Researcher: The target is a PadR family transcriptional regulator from Okeania hirsuta.

Target sequence: MSRKSKTRYSILVMLSIQPMSGYDMKQFTKEVISNFWSESYGQIYTNLKLLVEEGLVSAKEVEEGKKPYKTVYEITAKGSQVLGEWLCAPVSTQVPRDELSLKLFVGPLIPLEVSLQHILTHREQQEKQLDELKEAINRMELEVSDELPYKAYWLSGSRLGILVRQAKLAWCDEMESLIRGELKKAKTKL

Starting minibinder sequence: SEVIEELKKLDPNDKEDKKKIYKIFRENVKEYPEELKEVMQKLKDKGVDMGAFRWFFSFELKQLKQ

Folding the sequences together gives this model.
């Protein structure tokens, strides 16, 4: 099954808020939705070209002082209709690719100390991401009105991110205990 | 207005004053949307790093037009 880019829809979501440059869209992705969505500049600009050709987005050159000029994009009425239809369509399913899980599938081929290091590195990454999500929740509580209907959706999405990271950390505890146990057995034989 | 005068007393690069600025925006966006929009633009022009707040504010403004 081929993978299909959904970058076009992330662009339409962002432009439903306000006109943006490609730089603004990259910053929005990094600052607001990075917990569940990522975009590269290449993906953004490739899809912007297609969206303009399709009439879903319009482009306007804007002069900022002398130079360089920047291009600001806007969603069109057709683009808004396409976004609305996509938002109502069933959520597509994709199985995420997980390199650590793939390696551990053939775990006996890995030296025990290397497997331990893989788990410790993964734990560190999950702890960092968990801290970032807790900070994001705190900032949303401070910065967003309780009356904004989007707030509950955003907090719920961040809460999902926390639960996922906590589950992965619990799994890291199980794997570390297993691997350290096997290391101990290997050292005490003989 | 009184909201703008309160904001002028705050240093947008100070972490504690940033929190006060965000609170003032949050509490007053319904009543003073155009004045706060001007303040947001001035902060952007000065290069103040507001992180995700500028996007949250954009959602607040869009919701008011509903």
């Amino acid at each position: 099954m081929s993978r299909k880019s959904k970058t076009r829809y992330s662009i339409l979501v962002m432009l439903s808020i306000q006109p943006m440059s490609g730089y603004d869209m990259k910053q929005f992705t990094k600052e607001v939705i990075s917990n569940f969505w990522s975009e590269s500049y290449g993906q953004i600009y490739t899809n912007l070209k297609l969206l303009v050709e399709e009439g879903l987005v319009s482009a306007k050159e804007v002069e900022e002082g002398k130079k360089p000029y920047k291009t600001v994009y806007e969603i069109t009425a057709k683009g808004s209709q396409v976004l609305g239809e996509w938002l109502c369509a069933p959520v597509s399913t994709q199985v995420p690719r997980d390199e650590l899980s793939l390696k551990l599938f053939v775990g006996p081929l890995i030296p025990l100390e290397v497997s331990l290091q893989h788990i410790l590195t993964h734990r560190e990454q999950q702890e960092k991401q968990l801290d970032e999500l807790k900070e994001a929740i705190n900032r949303m509580e401070l910065e967003v009105s309780d009356e904004l209907p989007y707030k509950a959706y955003w907090l719920s999405g961040s809460r999902l991110g926390i639960l996922v990271r906590q589950a992965k950390l619990a799994w890291c505890d199980e794997m570390e205990s297993l691997i350290r146990g096997e290391l101990k057995k290997a050292k005490t034989k003989l | 207005s009184e909201v703008i005068e309160e904001l002028k007393k705050l240093d947008p690069n100070d972490k504690e004053d940033k929190k006060k600025i965000y609170k003032i925006f949050r509490e007053n966006v319904k009543e003073y949307p155009e004045e706060l929009k001007e303040v947001m633009q001035k902060l952007k022009d000065k290069g103040v790093d507001m992180g995700a707040f500028r996007w949250f504010f954009s959602f607040e403004l869009k919701q008011l037009k509903q």

Modeller: All structures and outcomes here are model predictions, plausible but never measured.

Researcher: The first variant carries K30N and W55I. Binder Lys30 forms a salt bridge with target Glu147, while Trp55 lies against target Met20, Asp24, Phe28 and Val32 and hydrogen-bonds to Glu31. Do these substitutions loosen the binder's hold?

Modeller: Yes, the predicted hold is greatly reduced, and no reliable bound arrangement emerges. Isoleucine has neither tryptophan's broad face nor its hydrogen-bond donor, and asparagine has no charge, so either could be responsible. The starting design remains the template.

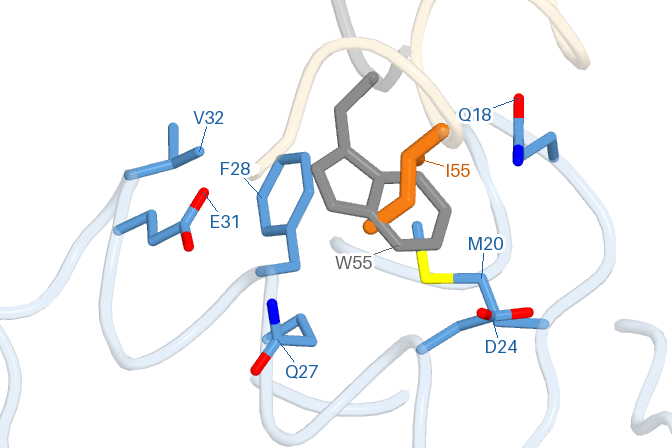
W55I near target Phe28, Glu31 and Val32, with the old side chain gray, the new one orange and target residues blue. Throughout, dashed lines are the polar contacts of just the one model drawn; the text goes by what most predictions agree on, which may be fewer bonds.

Researcher: Next are F56H and L64F. Phe56 touches target Met140, Glu143, Val144 and Trp154, and Leu64 has no steady partner. Is this variant better described as stronger or weaker than the template?

Modeller: Stronger, by prediction, and it becomes the template. His56 stays against target Val144 and Trp154 and hydrogen-bonds to Glu143, while Phe64 reaches Glu147 and Leu148. A polar ring probably suits a partly oily, partly acidic site, and the larger residue at 64 extends the interface.

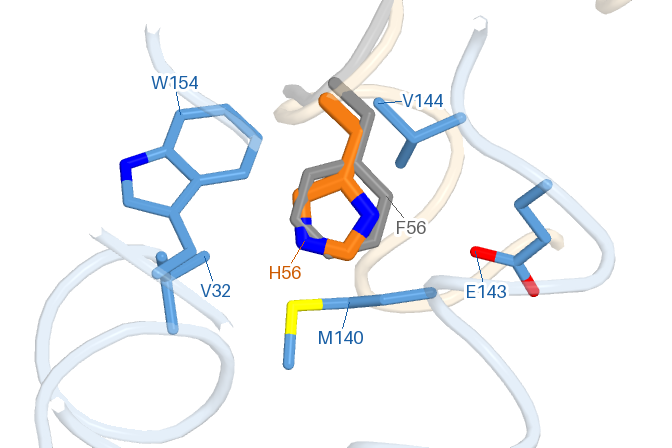
F56H beside target Met140, Glu143, Val144 and Trp154.

Researcher: Phe53 rests on target Glu143, and Gln63 on target Leu148 and Pro149. Do F53H and Q63A improve or worsen binding?

Modeller: Neither; the pair looks neutral in the prediction, so the template stays. His53 still meets target Glu143, whereas Ala63 only grazes Leu148. Histidine may be an adequate flat replacement, and glutamine may have been contributing little.

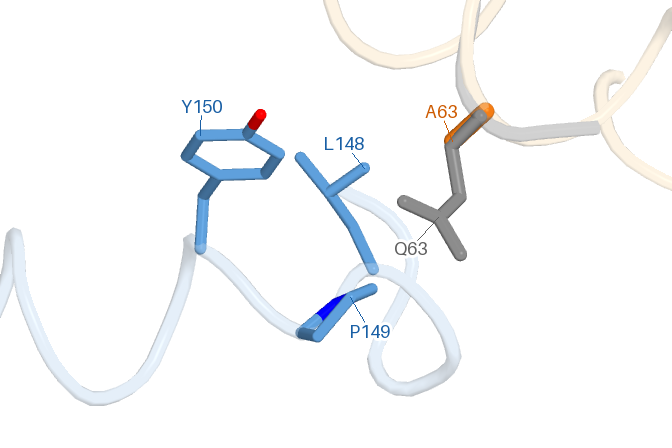
Q63A near target Leu148, Pro149 and Tyr150.

Researcher: Ala52 only brushes target Glu31 and Val32, and Glu60 lies along target Val144 and Leu148. Is the A52T, E60M variant a stronger binder than the template?

Modeller: Yes, it is predicted to be stronger, and both substitutions carry forward. Thr52 touches target Glu31 and hydrogen-bonds to Arg139 and Glu143, and Met60 covers Val144, Ser145 and Leu148. The binder's Phe53 backbone also bonds to Glu143. Plausibly the hydroxyl adds a polar anchor, while methionine suits greasy neighbours better than a carboxylate does.

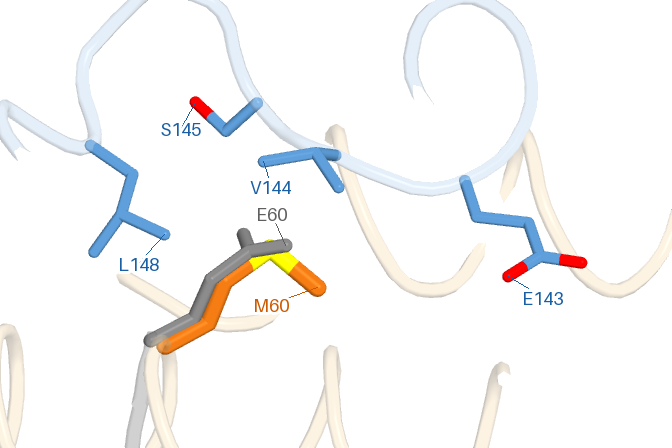
E60M beside target Val144, Ser145 and Leu148.

Researcher: Phe53 now has that backbone bond plus its contact with target Glu143, and Phe59 sits among target Ile17, Phe28, Tyr150 and Trp154. Predict the consequence of F53E and F59W for target engagement.

Modeller: Probably far weaker engagement, so the template stands. The model cannot place this binder with confidence. Glu53 could repel target Glu143, and tryptophan could overfill the hydrophobic pocket at 59.

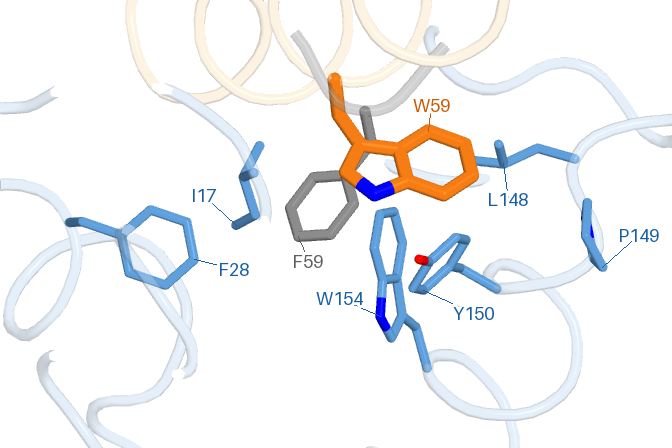
F59W overlaid on the template's pose, near target Ile17, Phe28, Tyr150 and Trp154.

Researcher: Take Phe59 in that pocket again, and Gln63 against target Leu148 and Pro149. Do F59V and Q63Y reduce the hold?

Modeller: No, the predicted hold becomes firmer, and this is the new template. Val59 gives up target Phe28 but keeps Ile17, Tyr150 and Trp154 and adds Leu148. Tyr63 lies over Leu148 and Pro149. The pocket apparently needs no aromatic ring, while proline often pairs well with one, though the credit cannot be divided.

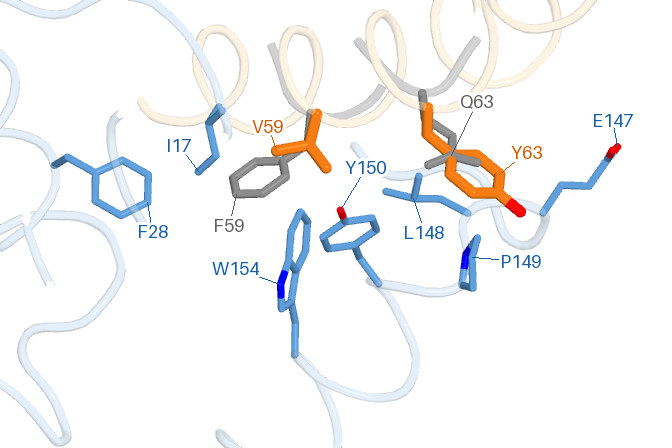
F59V and Q63Y near target Ile17, Leu148, Pro149, Tyr150 and Trp154.

Researcher: Lys30 pairs with target Glu147, and Lys37 makes no lasting target contact. Which describes the K30D, K37E variant, stronger or weaker?

Modeller: Much weaker, in the model, and it is dropped. Neither new residue finds a steady partner, the salt bridge is gone, and binder Thr52 loses its bond to target Glu143. Swapping two positive charges for negative ones probably suits this acidic stretch of the target poorly.

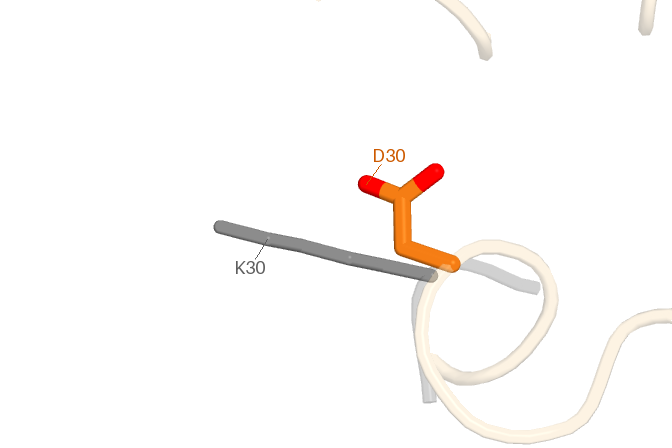
K30D with the old binder overlaid on the new pose, and no target residue near enough to draw.

Researcher: Lys19 touches target Leu142. Arg26 hydrogen-bonds to the Leu142 backbone and runs along target Leu142 to Ser145. Do K19V and R26Q help or hurt binding?

Modeller: Neither; predicted binding is about the same, and the template is kept. Val19 still touches target Leu142, and Gln26 bonds to the backbone of Leu142 and Glu143. This suggests that hydrogen bonding matters more than charge at 26.

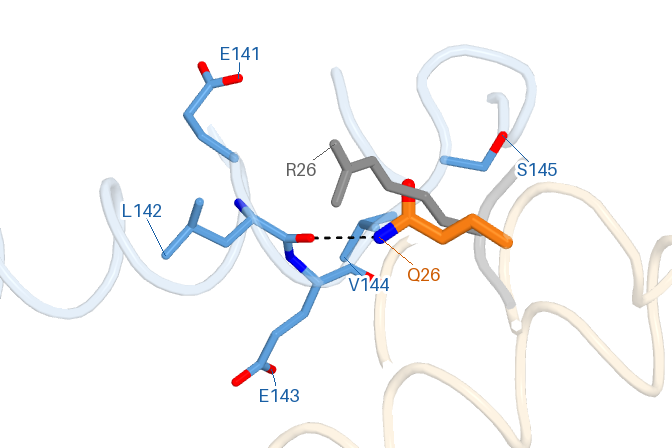
R26Q beside target Leu142, Glu143, Val144 and Ser145.

Researcher: Phe53 leans on target Glu143, and Phe64 on target Ser145, Glu147 and Leu148. Does the F53N, F64W variant bind more strongly than the template?

Modeller: No, it is predicted to be far weaker, with no dependable docking, and is set aside. Asparagine removes the ring at 53, and tryptophan may be too bulky at 64, but no contacts are available to confirm either idea.

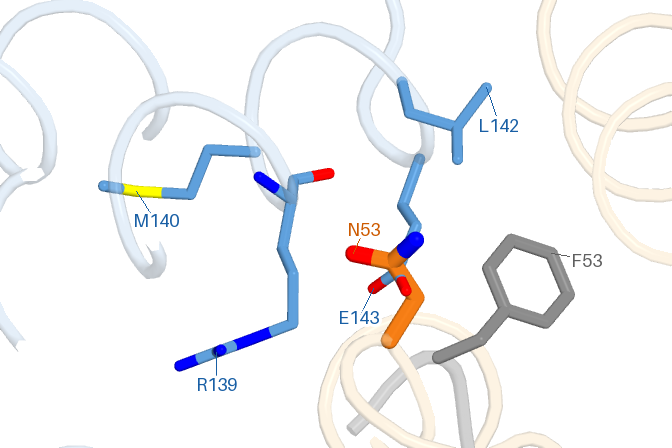
F53N overlaid on the template's pose, near target Arg139, Met140, Leu142 and Glu143.

Researcher: With the same two phenylalanines and their contacts as the starting point, what do F53Y and F64L do to engagement?

Modeller: They probably weaken it greatly, so the template is unchanged. Tyr53 still touches target Glu143, but both its backbone bond and binder Thr52's bond to that glutamate disappear. Leu64 keeps target Glu147 and Leu148 but loses Ser145. The added hydroxyl may disturb the fit around Glu143, while leucine offers less surface.

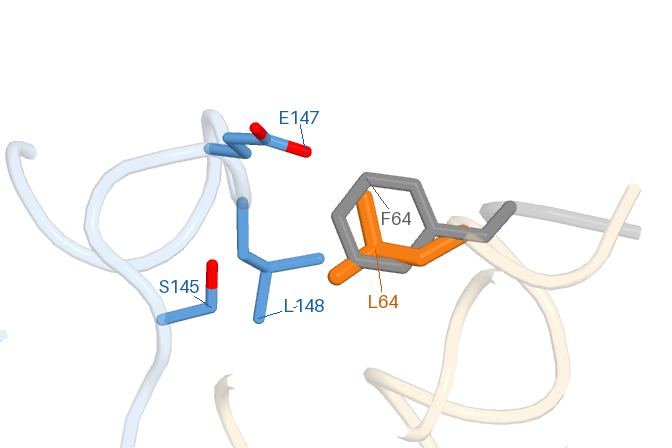
F64L beside target Ser145, Glu147 and Leu148.

Researcher: Tyr22 contacts target Leu142 and Glu143. His56 touches target Met140, Val144 and Trp154 and hydrogen-bonds to Glu143. Do Y22R and H56F weaken the hold?

Modeller: Yes, the computed hold is reduced, and neither is kept. Arg22 gains a salt bridge with target Glu143 but leaves Leu142. Phe56 keeps the hydrophobic contacts, yet the bonds to Glu143 from binder positions 52, 53 and 56 all vanish. The salt bridge seems a poor exchange for that network.

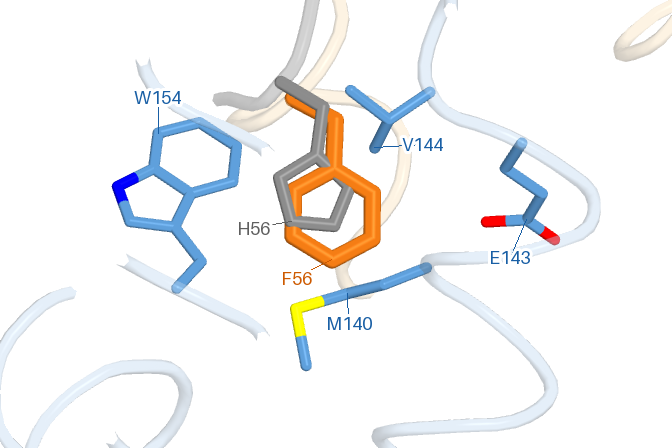
H56F among target Met140, Glu143, Val144 and Trp154.

Researcher: Arg26 bonds to the backbone of target Leu142, and Tyr63 covers target Leu148 and Pro149. Is the R26Y, Y63W variant stronger or weaker?

Modeller: Weaker, as modelled, so the template holds. Tyr26 lies along target Glu143 to Ser145 without the backbone bond, and Trp63 adds contact with Tyr150. Losing a bond that both arginine and glutamine provide may explain the decline, though tryptophan's bulk could contribute.

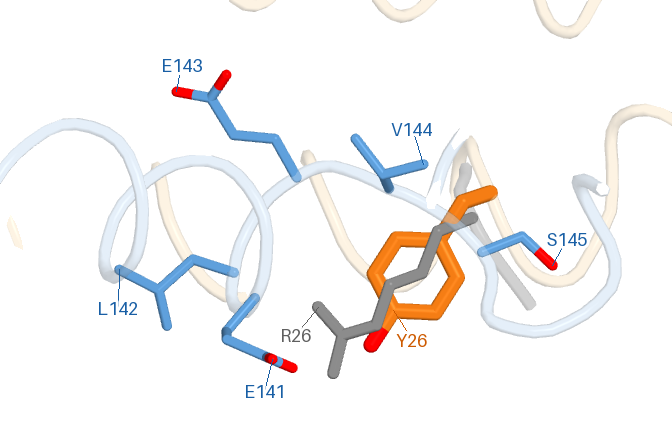
R26Y beside target Leu142, Glu143, Val144 and Ser145.

Researcher: Lys62 hydrogen-bonds to the backbone of target Ser16, and Phe64 meets target Ser145, Glu147 and Leu148. Is binding improved or worsened by K62R and F64H?

Modeller: Worsened, according to the prediction, and the template stays. Arg62 bonds to the target's Ile17 backbone instead and touches Gln18. His64 hardly reaches Glu147, and binder Lys30 loses its salt bridge there. The smaller, more polar ring probably holds this target loop less well.

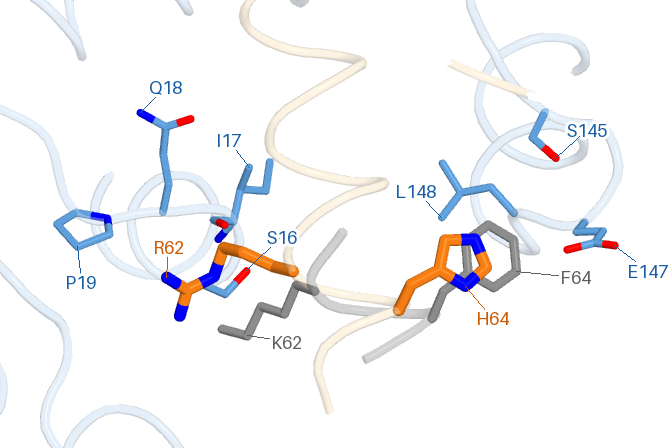
K62R and F64H near target Ser16, Ile17, Gln18, Glu147 and Leu148.

Researcher: Met60 spans target Val144, Ser145 and Leu148, and Lys62 reaches the target's Ser16 backbone. Is the M60L, K62S variant stronger than the template?

Modeller: No, it is expected to be far weaker and is not adopted. Leu60 misses target Val144, Ser62 merely skims Ile17 and Gln18, and binder Arg26 loses its packing against target Leu142 to Val144. Both positions may need a long, flexible side chain.

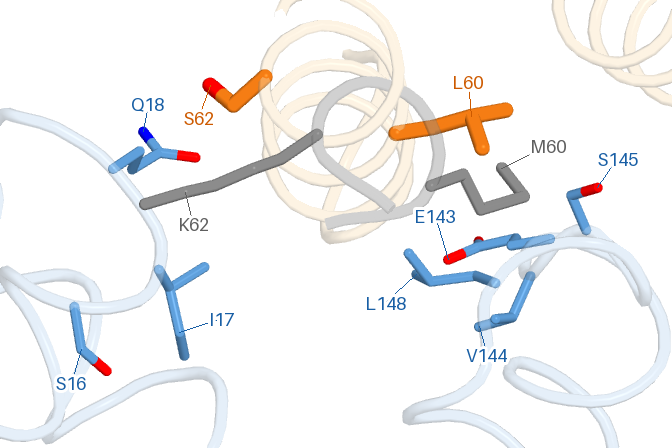
M60L and K62S near target Ser16, Ile17, Gln18, Val144 and Leu148.

Researcher: Arg54 forms a salt bridge with target Glu31, and Tyr63 rests on target Leu148 and Pro149. What should R54L and Y63L do to engagement?

Modeller: Probably weaken it sharply; the model settles on no convincing complex, and the template is retained. Leucine can replace neither the charge nor the ring. Since alanine at 63 was tolerated in an earlier template, the lost salt bridge is a plausible cause, but it is not isolated.

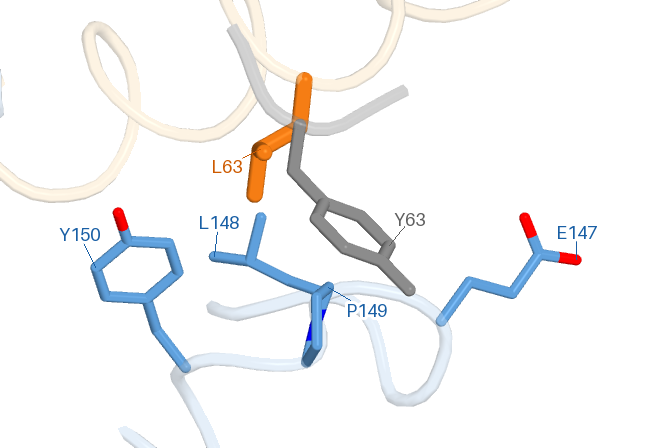
Y63L near target Leu148, Pro149 and Tyr150.

Researcher: Which design is best overall?

Modeller: The one carrying A52T, F56H, F59V, E60M, Q63Y and L64F, which is predicted to bind far better than the start.

Final sequence: SEVIEELKKLDPNDKEDKKKIYKIFRENVKEYPEELKEVMQKLKDKGVDMGTFRWHFSVMLKYFKQ

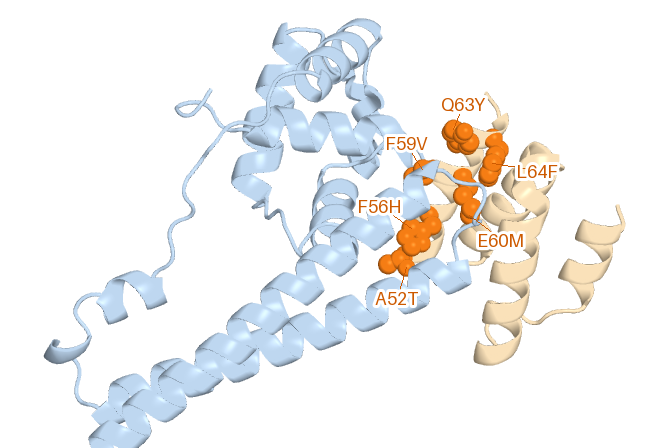
The final complex, with the target pale blue, the binder pale orange and side chains that differ from the start as orange spheres.

Researcher: What does this target want from a binder?

Modeller: The predictions favor a helix that combines hydrophobic contact with hydrogen bonds to target Glu143, supplied by binder Thr52, His56 and the Phe53 backbone. They favor tryptophan at binder position 55 against target Phe28 and Val32, a compact hydrophobe at 59 by Tyr150 and Trp154, and methionine at 60 with tyrosine at 63 and phenylalanine at 64 around Leu148.

Around this core, they favor positive charges at binder positions 30 and 54, facing target Glu147 and Glu31, and side chains at 26 and 62 long enough to hydrogen-bond to the target's backbone. They argue against acids near those glutamates or Glu143, disturbing the Glu143 network, and enlarging 59, 63 or 64 to tryptophan. Because every variant changes two residues, each single-position preference remains an inference.